Mutations in a nanobody against a PadR family transcriptional regulator

Target, a PadR family regulator from Nonomuraea: MLPFVLLALAEAPMHGYVLAARMADLSFRRAAEDPSVVYRVLRQLAADDMVTDEWVLGDDAPPRRTYRLTPSGEAYLHERAADLRRQARRIEVFLDRYRQLFPHETAADSTSRRTREPRTPDGRKASG

Starting nanobody, numbered sequentially: QVQLVESGGGLVQAGGSLRLSCAASGFPYNVKMMRWYRQAPGKEREWVAAILVSEGSAYYADSVKGRFTISRDNAKNTVYLQMNSLKPEDTAVYYCNVISAESDDGGRSYWGQGTQVTVSA

Co-folded model of the target and the binder:
Amino acid sequence: MLPFVLLALAEAPMHGYVLAARMADLSFRRAAEDPSVVYRVLRQLAADDMVTDEWVLGDDAPPRRTYRLTPSGEAYLHERAADLRRQARRIEVFLDRYRQLFPHETAADSTSRRTREPRTPDGRKASG
Amino acid sequence: QVQLVESGGGLVQAGGSLRLSCAASGFPYNVKMMRWYRQAPGKEREWVAAILVSEGSAYYADSVKGRFTISRDNAKNTVYLQMNSLKPEDTAVYYCNVISAESDDGGRSYWGQGTQVTVSA
Repeated sequence: MLPFVLLALAEAPMHGYVLAARMADLSFRRAAEDPSVVYRVLRQLAADDMVTDEWVLGDDAPPRRTYRLTPSGEAYLHERAADLRRQARRIEVFLDRYRQLFPHETAADSTSRRTREPRTPDGRKASG
Repeated sequence: QVQLVESGGGLVQAGGSLRLSCAASGFPYNVKMMRWYRQAPGKEREWVAAILVSEGSAYYADSVKGRFTISRDNAKNTVYLQMNSLKPEDTAVYYCNVISAESDDGGRSYWGQGTQVTVSA
């Protein structure tokens, strides 16, 4: 979740409640179940000089705390992006080998329960 | 046991150079980023430079661009700050900082004790 908070703030400064909503929309279960998780991440990032915050007066709303990425926070975002690229490559290697060893156990779908009926051998396999 | 040991500080005349070192050891996690900060008397601590472990990319505060160079020795897990064309305004205690993290969690921040740099007019 932390890299995605940094990424969102690289797009624009934003309020903590907007960040919490974005993390929930990205299907981070921890953020969807408990929005305070995002505020804990923001507090940690602020303590490490990765973000700053300020009170911003809205036109038609009470002042709210807006978070902004620091130069050091932007540097850290680049490092976390490189880490995620390496992780993605490792995951792809695992899934490729898994599919080679178990071509009938497609990881994306486990709804295939019928196995005994005759079927046209269609050879075009790897449908997915 | 985590240890950060800065060295290389001292007194230098304006226009001179110093090279700071920070030896890092004892981290249970991979080091992700190493940074230099400085704090002048009566001022807030300010970021000076960072180096990324993954690709070696370096980033600088505007006030030091072109004069300071951060570099790293991967074999020794040591970071350097080469400071050239020093100005009296560069006088401060310089702190090494290391971000160490697991891949799935936020990092831990570790600070050194600081080394004094004094630039005389």

The site was largely helical, taking in the target's N-terminus, Gln44 to Met50, and Pro71 to Arg86. The binder's Met33 and Ile99 lay against target Met50 and Tyr76, its CDR2 ran along Ala75, His78 and Glu79, and its Lys32 formed a salt bridge with Asp83. Framework residues Tyr37 and Trp47 met the target's Asp49 and Pro71, respectively.

Nothing was measured in the lab; the structures and the effects of mutations were all computed. Each step was made on the template, the best design up to that point.

The first variant, M33V+S109N, was predicted to leave the binder far less able to bind. In CDR1, Met33 had rested on target Met50, Ala75 and Tyr76, while Ser109 in CDR3 only grazed Asp48. Valine may have been too short to fill methionine's place, but the variant had no reliable pose to confirm this.

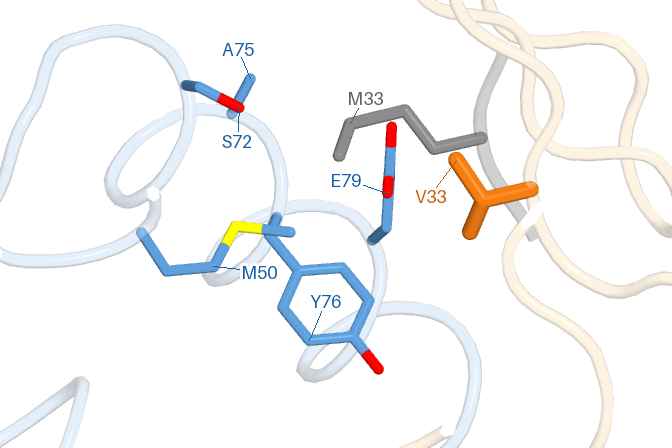
M33V near target Met50, Ala75 and Tyr76, with the old side chain gray, the new one orange and target residues blue. These views use one predicted model apiece and draw its polar contacts as dashes; the discussion ignores those that don't recur across predictions.

With V31I+S57R introduced, predicted affinity rose, and this became the template. Neither position, in CDR1 and CDR2 respectively, touched the target steadily before or after. Binder Ser54 traded its hydrogen bonds to target Glu79 for one to Arg86, but the contacts did not explain the gain.

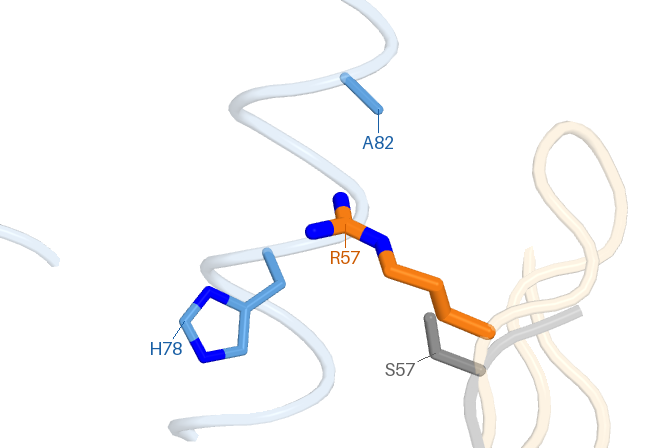
S57R with target His78 and Ala82.

The computed call on A101L+G107Y, both in CDR3, was favorable, and both were carried forward. Gly107 had offered only a backbone hydrogen bond to target Gln44. Tyrosine kept it, added hydrogen bonds to Asp48 and the Gln44 backbone, and nestled among Leu2, Gln44, Leu45, Asp48, Met50 and Tyr76. A ring with a polar tip plausibly suited this mixed pocket. Leu101 also reached target Arg80, where alanine had made no steady contact, so either mutation could have contributed.

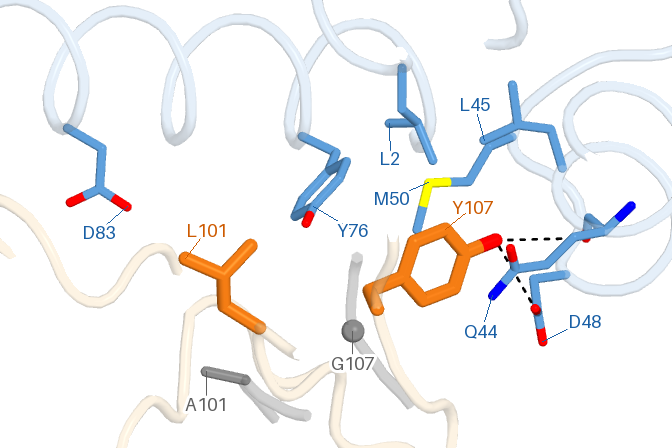
G107Y and A101L with target Leu2, Gln44, Leu45, Asp48, Met50, Tyr76 and Asp83.

Modelled on the new template, M33V+S109N again bound far less favorably. This time it removed a hydrogen bond from Ser109 to target Asp48, along with the methionine lying on Ala75 and Tyr76. Once more, no dependable pose emerged.

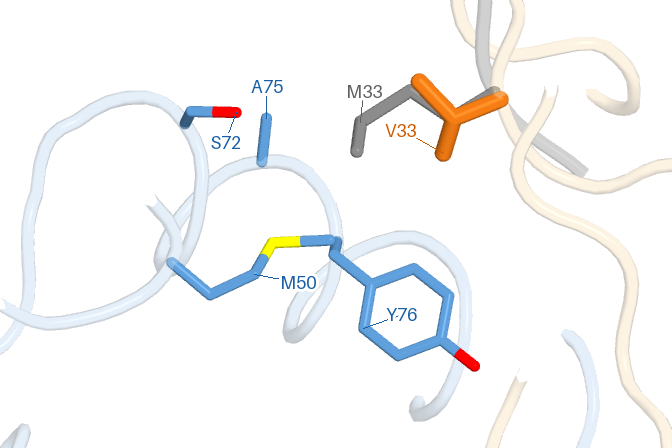
M33V with target Met50, Ser72, Ala75 and Tyr76.

The predicted affinity of Y59H+I99Y sank far below the template's. Tyr59 in CDR2 had covered target Ala75 and His78, and Ile99 in CDR3 had fitted against Met50 and Tyr76. Histidine offers less nonpolar surface, and tyrosine may have crowded position 99, though the pose was too uncertain to tell.

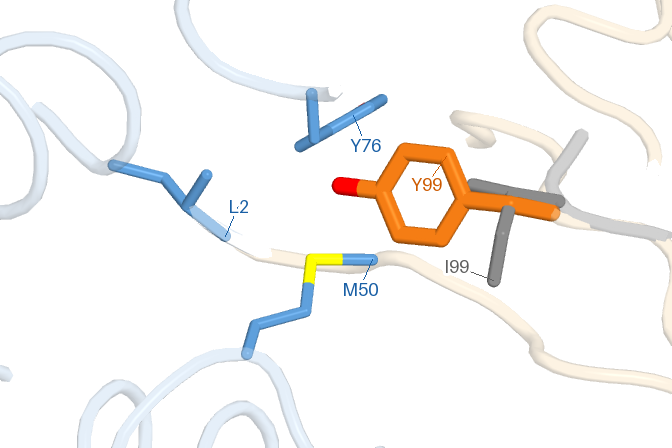
I99Y laid onto the template's pose, with target Leu2, Met50 and Tyr76.

D105M+S109N was expected to leave the binder much less able to bind. Asp105 in CDR3 had formed a salt bridge with target Arg30 and a hydrogen bond to the Met1 backbone, whereas uncharged methionine merely brushed Met1 and Leu2. Asn109 still bonded to target Asp48, but binder Tyr107 lost its bond to the Gln44 backbone. Either disturbance could have mattered.

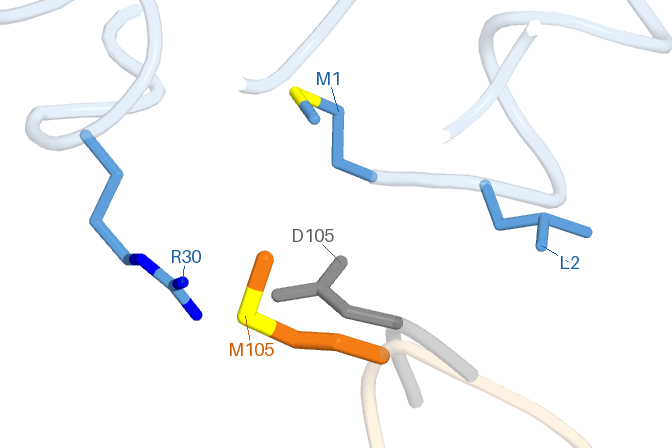
D105M with target Met1, Leu2 and Arg30.

With L52M+S109H, computed affinity fell sharply. Met52 in CDR2 touched target Ala75, His78 and Glu79 just as leucine had, and His109 kept the hydrogen bond to Asp48 while pressing against it. Binder Tyr59 shifted from target His78 toward Pro71 and Glu74. These modest changes did not account for so large a loss.

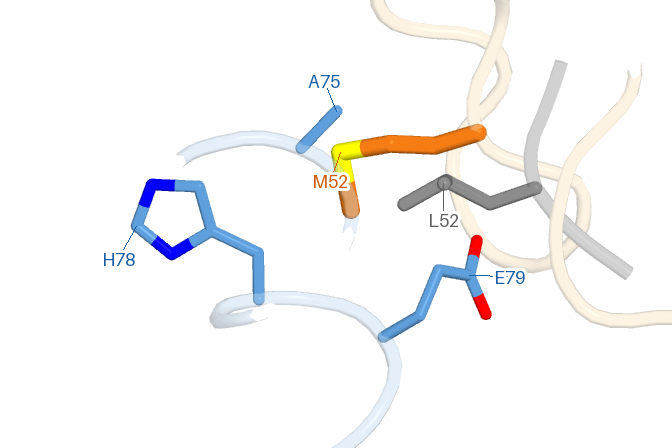
L52M with target Ala75, His78 and Glu79.

The prediction for V53A+S109Y was strongly unfavorable. Val53 in CDR2 had bonded to target Glu79 through its backbone, which alanine could in principle also do. A tyrosine replacing the small Ser109 may have been too bulky beside target Asp48, but the complex could not be placed with confidence.

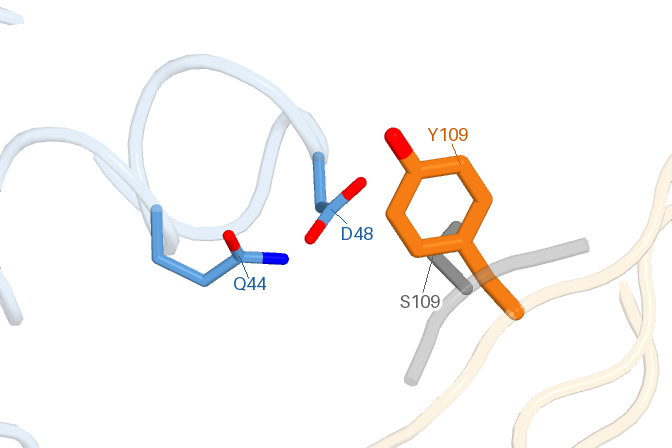
S109Y with target Gln44 and Asp48.

In the modelled complex, R35T+L101E bound far less favorably than the template and had no trustworthy pose. Arg35 in CDR1 had hydrogen-bonded to target Ser72 and the Asp48 backbone, a span probably beyond threonine. Glutamate replaced the leucine on target Arg80, where it might have paired with the arginine but also risked repulsion from Asp83.

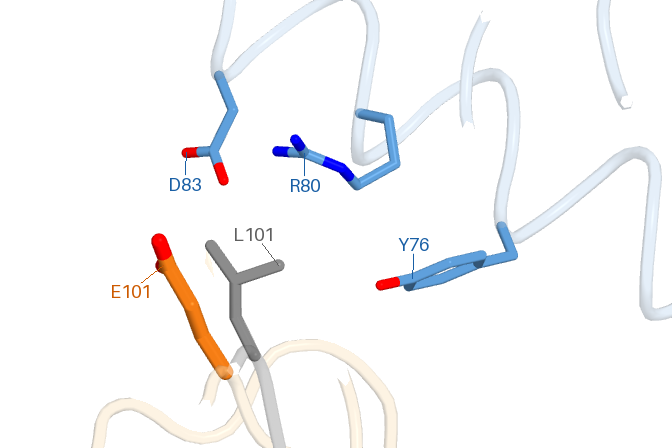
L101E laid onto the template's pose, with target Tyr76, Arg80 and Asp83.

M33N+V53P took the predicted affinity far below the template's. Polar Asn33 left the target's Ala75 and Tyr76 to hydrogen-bond with Glu79. Pro53, which has no backbone NH, lost valine's bond to Glu79 and only skimmed Arg86. Binder Lys32 also lost its salt bridge to target Asp83, and the new bonds apparently did not compensate.

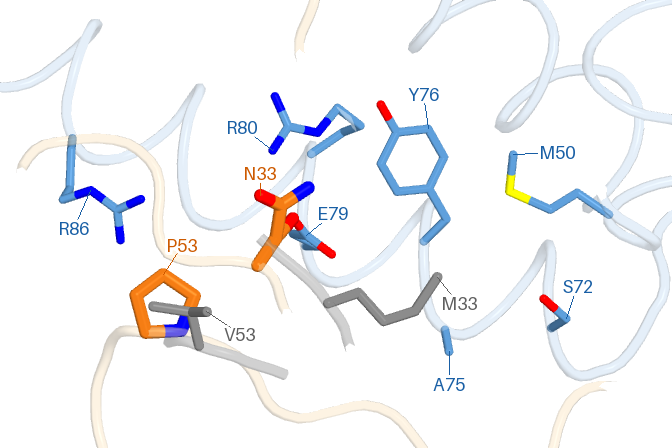
M33N and V53P with target Met50, Ala75, Tyr76, Glu79 and Arg86.

L52T+S54M was predicted to leave the binder better able to bind, and it became the template. Met54 gave up serine's side-chain hydrogen bond to target Glu79, kept the backbone one, and stretched across Glu79, Asp83 and Arg86. The smaller Thr52 held Ala75 and Glu79 but released His78. Binder Glu55 now lay on His78 and added a backbone bond to Glu79. The pair seemed to seat CDR2 more snugly, with methionine covering the carbon stems of charged side chains.

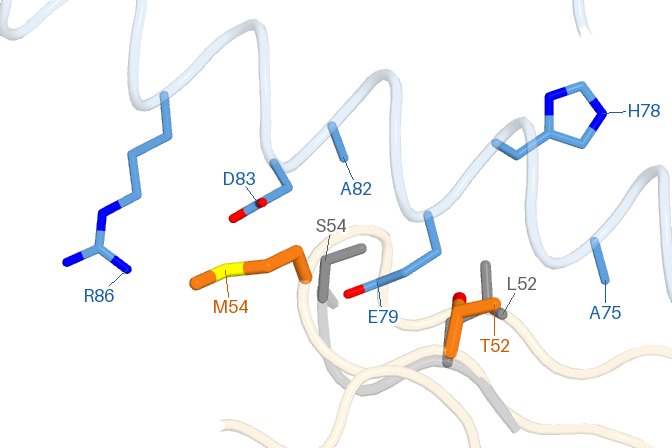
S54M and L52T with target Ala75, His78, Glu79, Asp83 and Arg86.

With V53L+L101A introduced, predicted affinity fell. Leu53 lost the backbone bond to target Glu79, and Ala101 no longer reached Arg80, only grazing Tyr76. Binder Glu55 moved from target His78 and Glu79 to Ala82 and a salt bridge with Arg85, which suggested that CDR2 had slid along the helix.

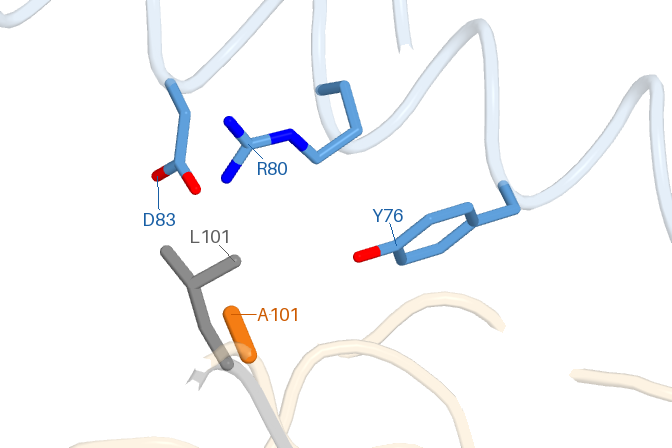
L101A with target Tyr76, Arg80 and Asp83.

The computed call on D104F+S109A was neutral, so the template stayed. Asp104 in CDR3 had hardly met target Arg80, while phenylalanine made a backbone bond to it and lay against Pro3 and Leu84. Ala109 gave up the hydrogen bond to Asp48. The changes may have cancelled, or neither may have mattered much.

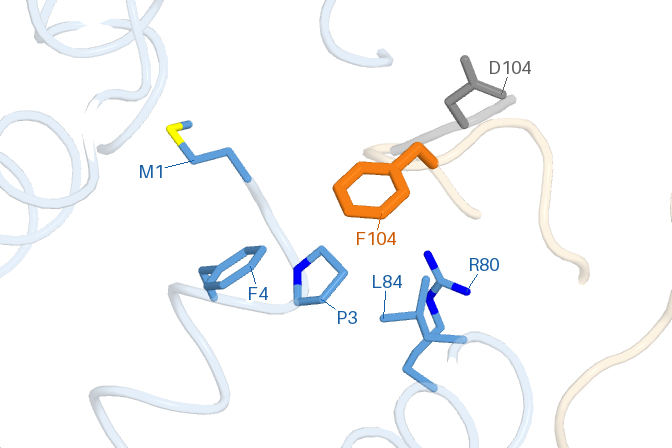
D104F with target Met1, Pro3, Phe4, Arg80 and Leu84.

M54S+D104F was modelled as binding less favorably than the template. Ser54 hydrogen-bonded to target Glu79 and Arg86 but lacked methionine's broad coverage, and binder Glu55 let go of His78 and Glu79. Phe104 sat much as in the previous step, also reaching target Phe4. That pointed to the loss of Met54 as the likelier cause, without isolating it.

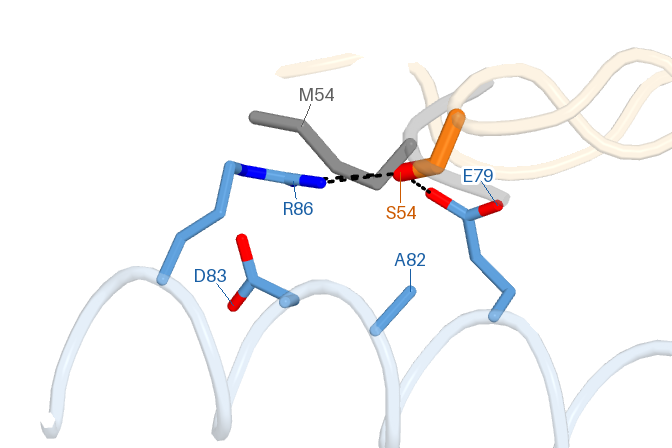
M54S with target Glu79, Ala82, Asp83 and Arg86.

The predicted affinity of V53I+Y107S dropped below the template's. Ile53 preserved the backbone bond to target Glu79. Ser107 kept the one to Gln44 and added a hydrogen bond to Tyr76, but it vacated the pocket tyrosine had filled, and binder Ser109 lost its bond to Asp48. The missing ring was the more plausible cause.

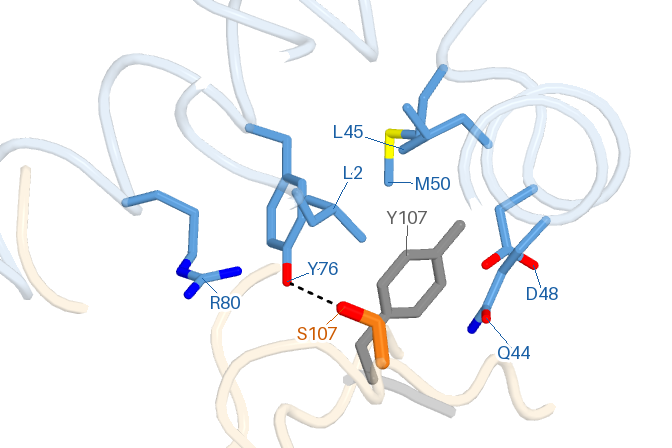
Y107S with target Leu2, Gln44, Leu45, Asp48, Met50 and Tyr76.

Y59A+S109F was expected to leave the binder far less able to bind. Ala59 touched target Pro71 in place of Ala75 and His78, and Phe109 leaned on Asp48 without serine's hydrogen bond. Binder Val53 also lost its bond to target Glu79, so CDR2 may have depended on the Tyr59 ring for its position.

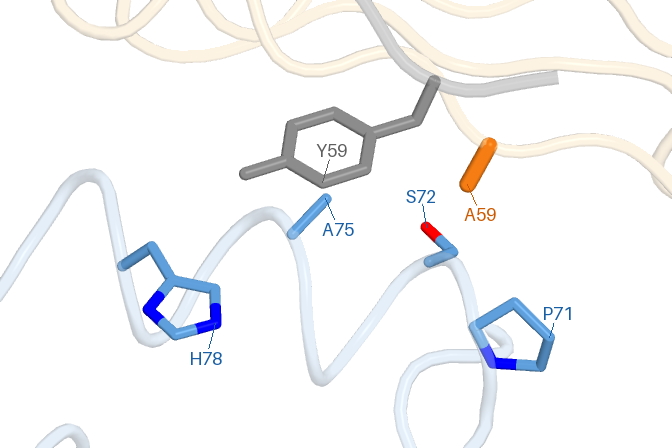
Y59A with target Pro71, Ser72, Ala75 and His78.

The best design overall carried V31I+L52T+S54M+S57R+A101L+G107Y. It was predicted to bind far better than the starting nanobody, with moderate confidence in its modelled interface.

Final nanobody: QVQLVESGGGLVQAGGSLRLSCAASGFPYNIKMMRWYRQAPGKEREWVAAITVMEGRAYYADSVKGRFTISRDNAKNTVYLQMNSLKPEDTAVYYCNVISLESDDGYRSYWGQGTQVTVSA

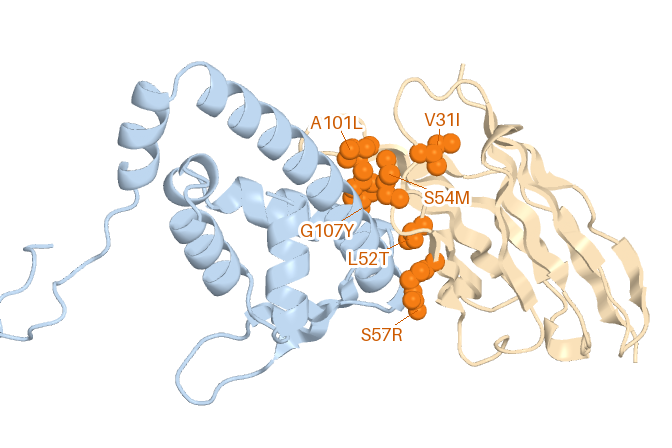
The whole final complex, target pale blue and binder pale orange, with side chains that differ from the start as orange spheres.

Because mutations came in pairs, the preferences at single positions remained inferences. The predictions favored a tyrosine at binder position 107, filling the pocket between target Leu2, Leu45, Met50 and Tyr76 and bonding to Asp48, with nonpolar Met33 and Ile99 against Met50 and Tyr76 and Leu101 on Arg80. Along the target helix they favored a small Thr52, a long Met54, the Tyr59 ring, and backbone bonds from binder positions 53 to 55 to target Glu79. Binder Lys32, Arg35 and Asp105 supplied polar anchors worth keeping, to target Asp83, Ser72 and the Met1 backbone, respectively.

The predictions argued against shortening binder residues 33, 35, 54, 59, 101 or 107, placing proline at 53, or enlarging 109. Every variant with a residue larger than serine at 109 fared far worse, while the one with alanine held level. Added hydrogen bonds did not appear to make up for lost packing against this target.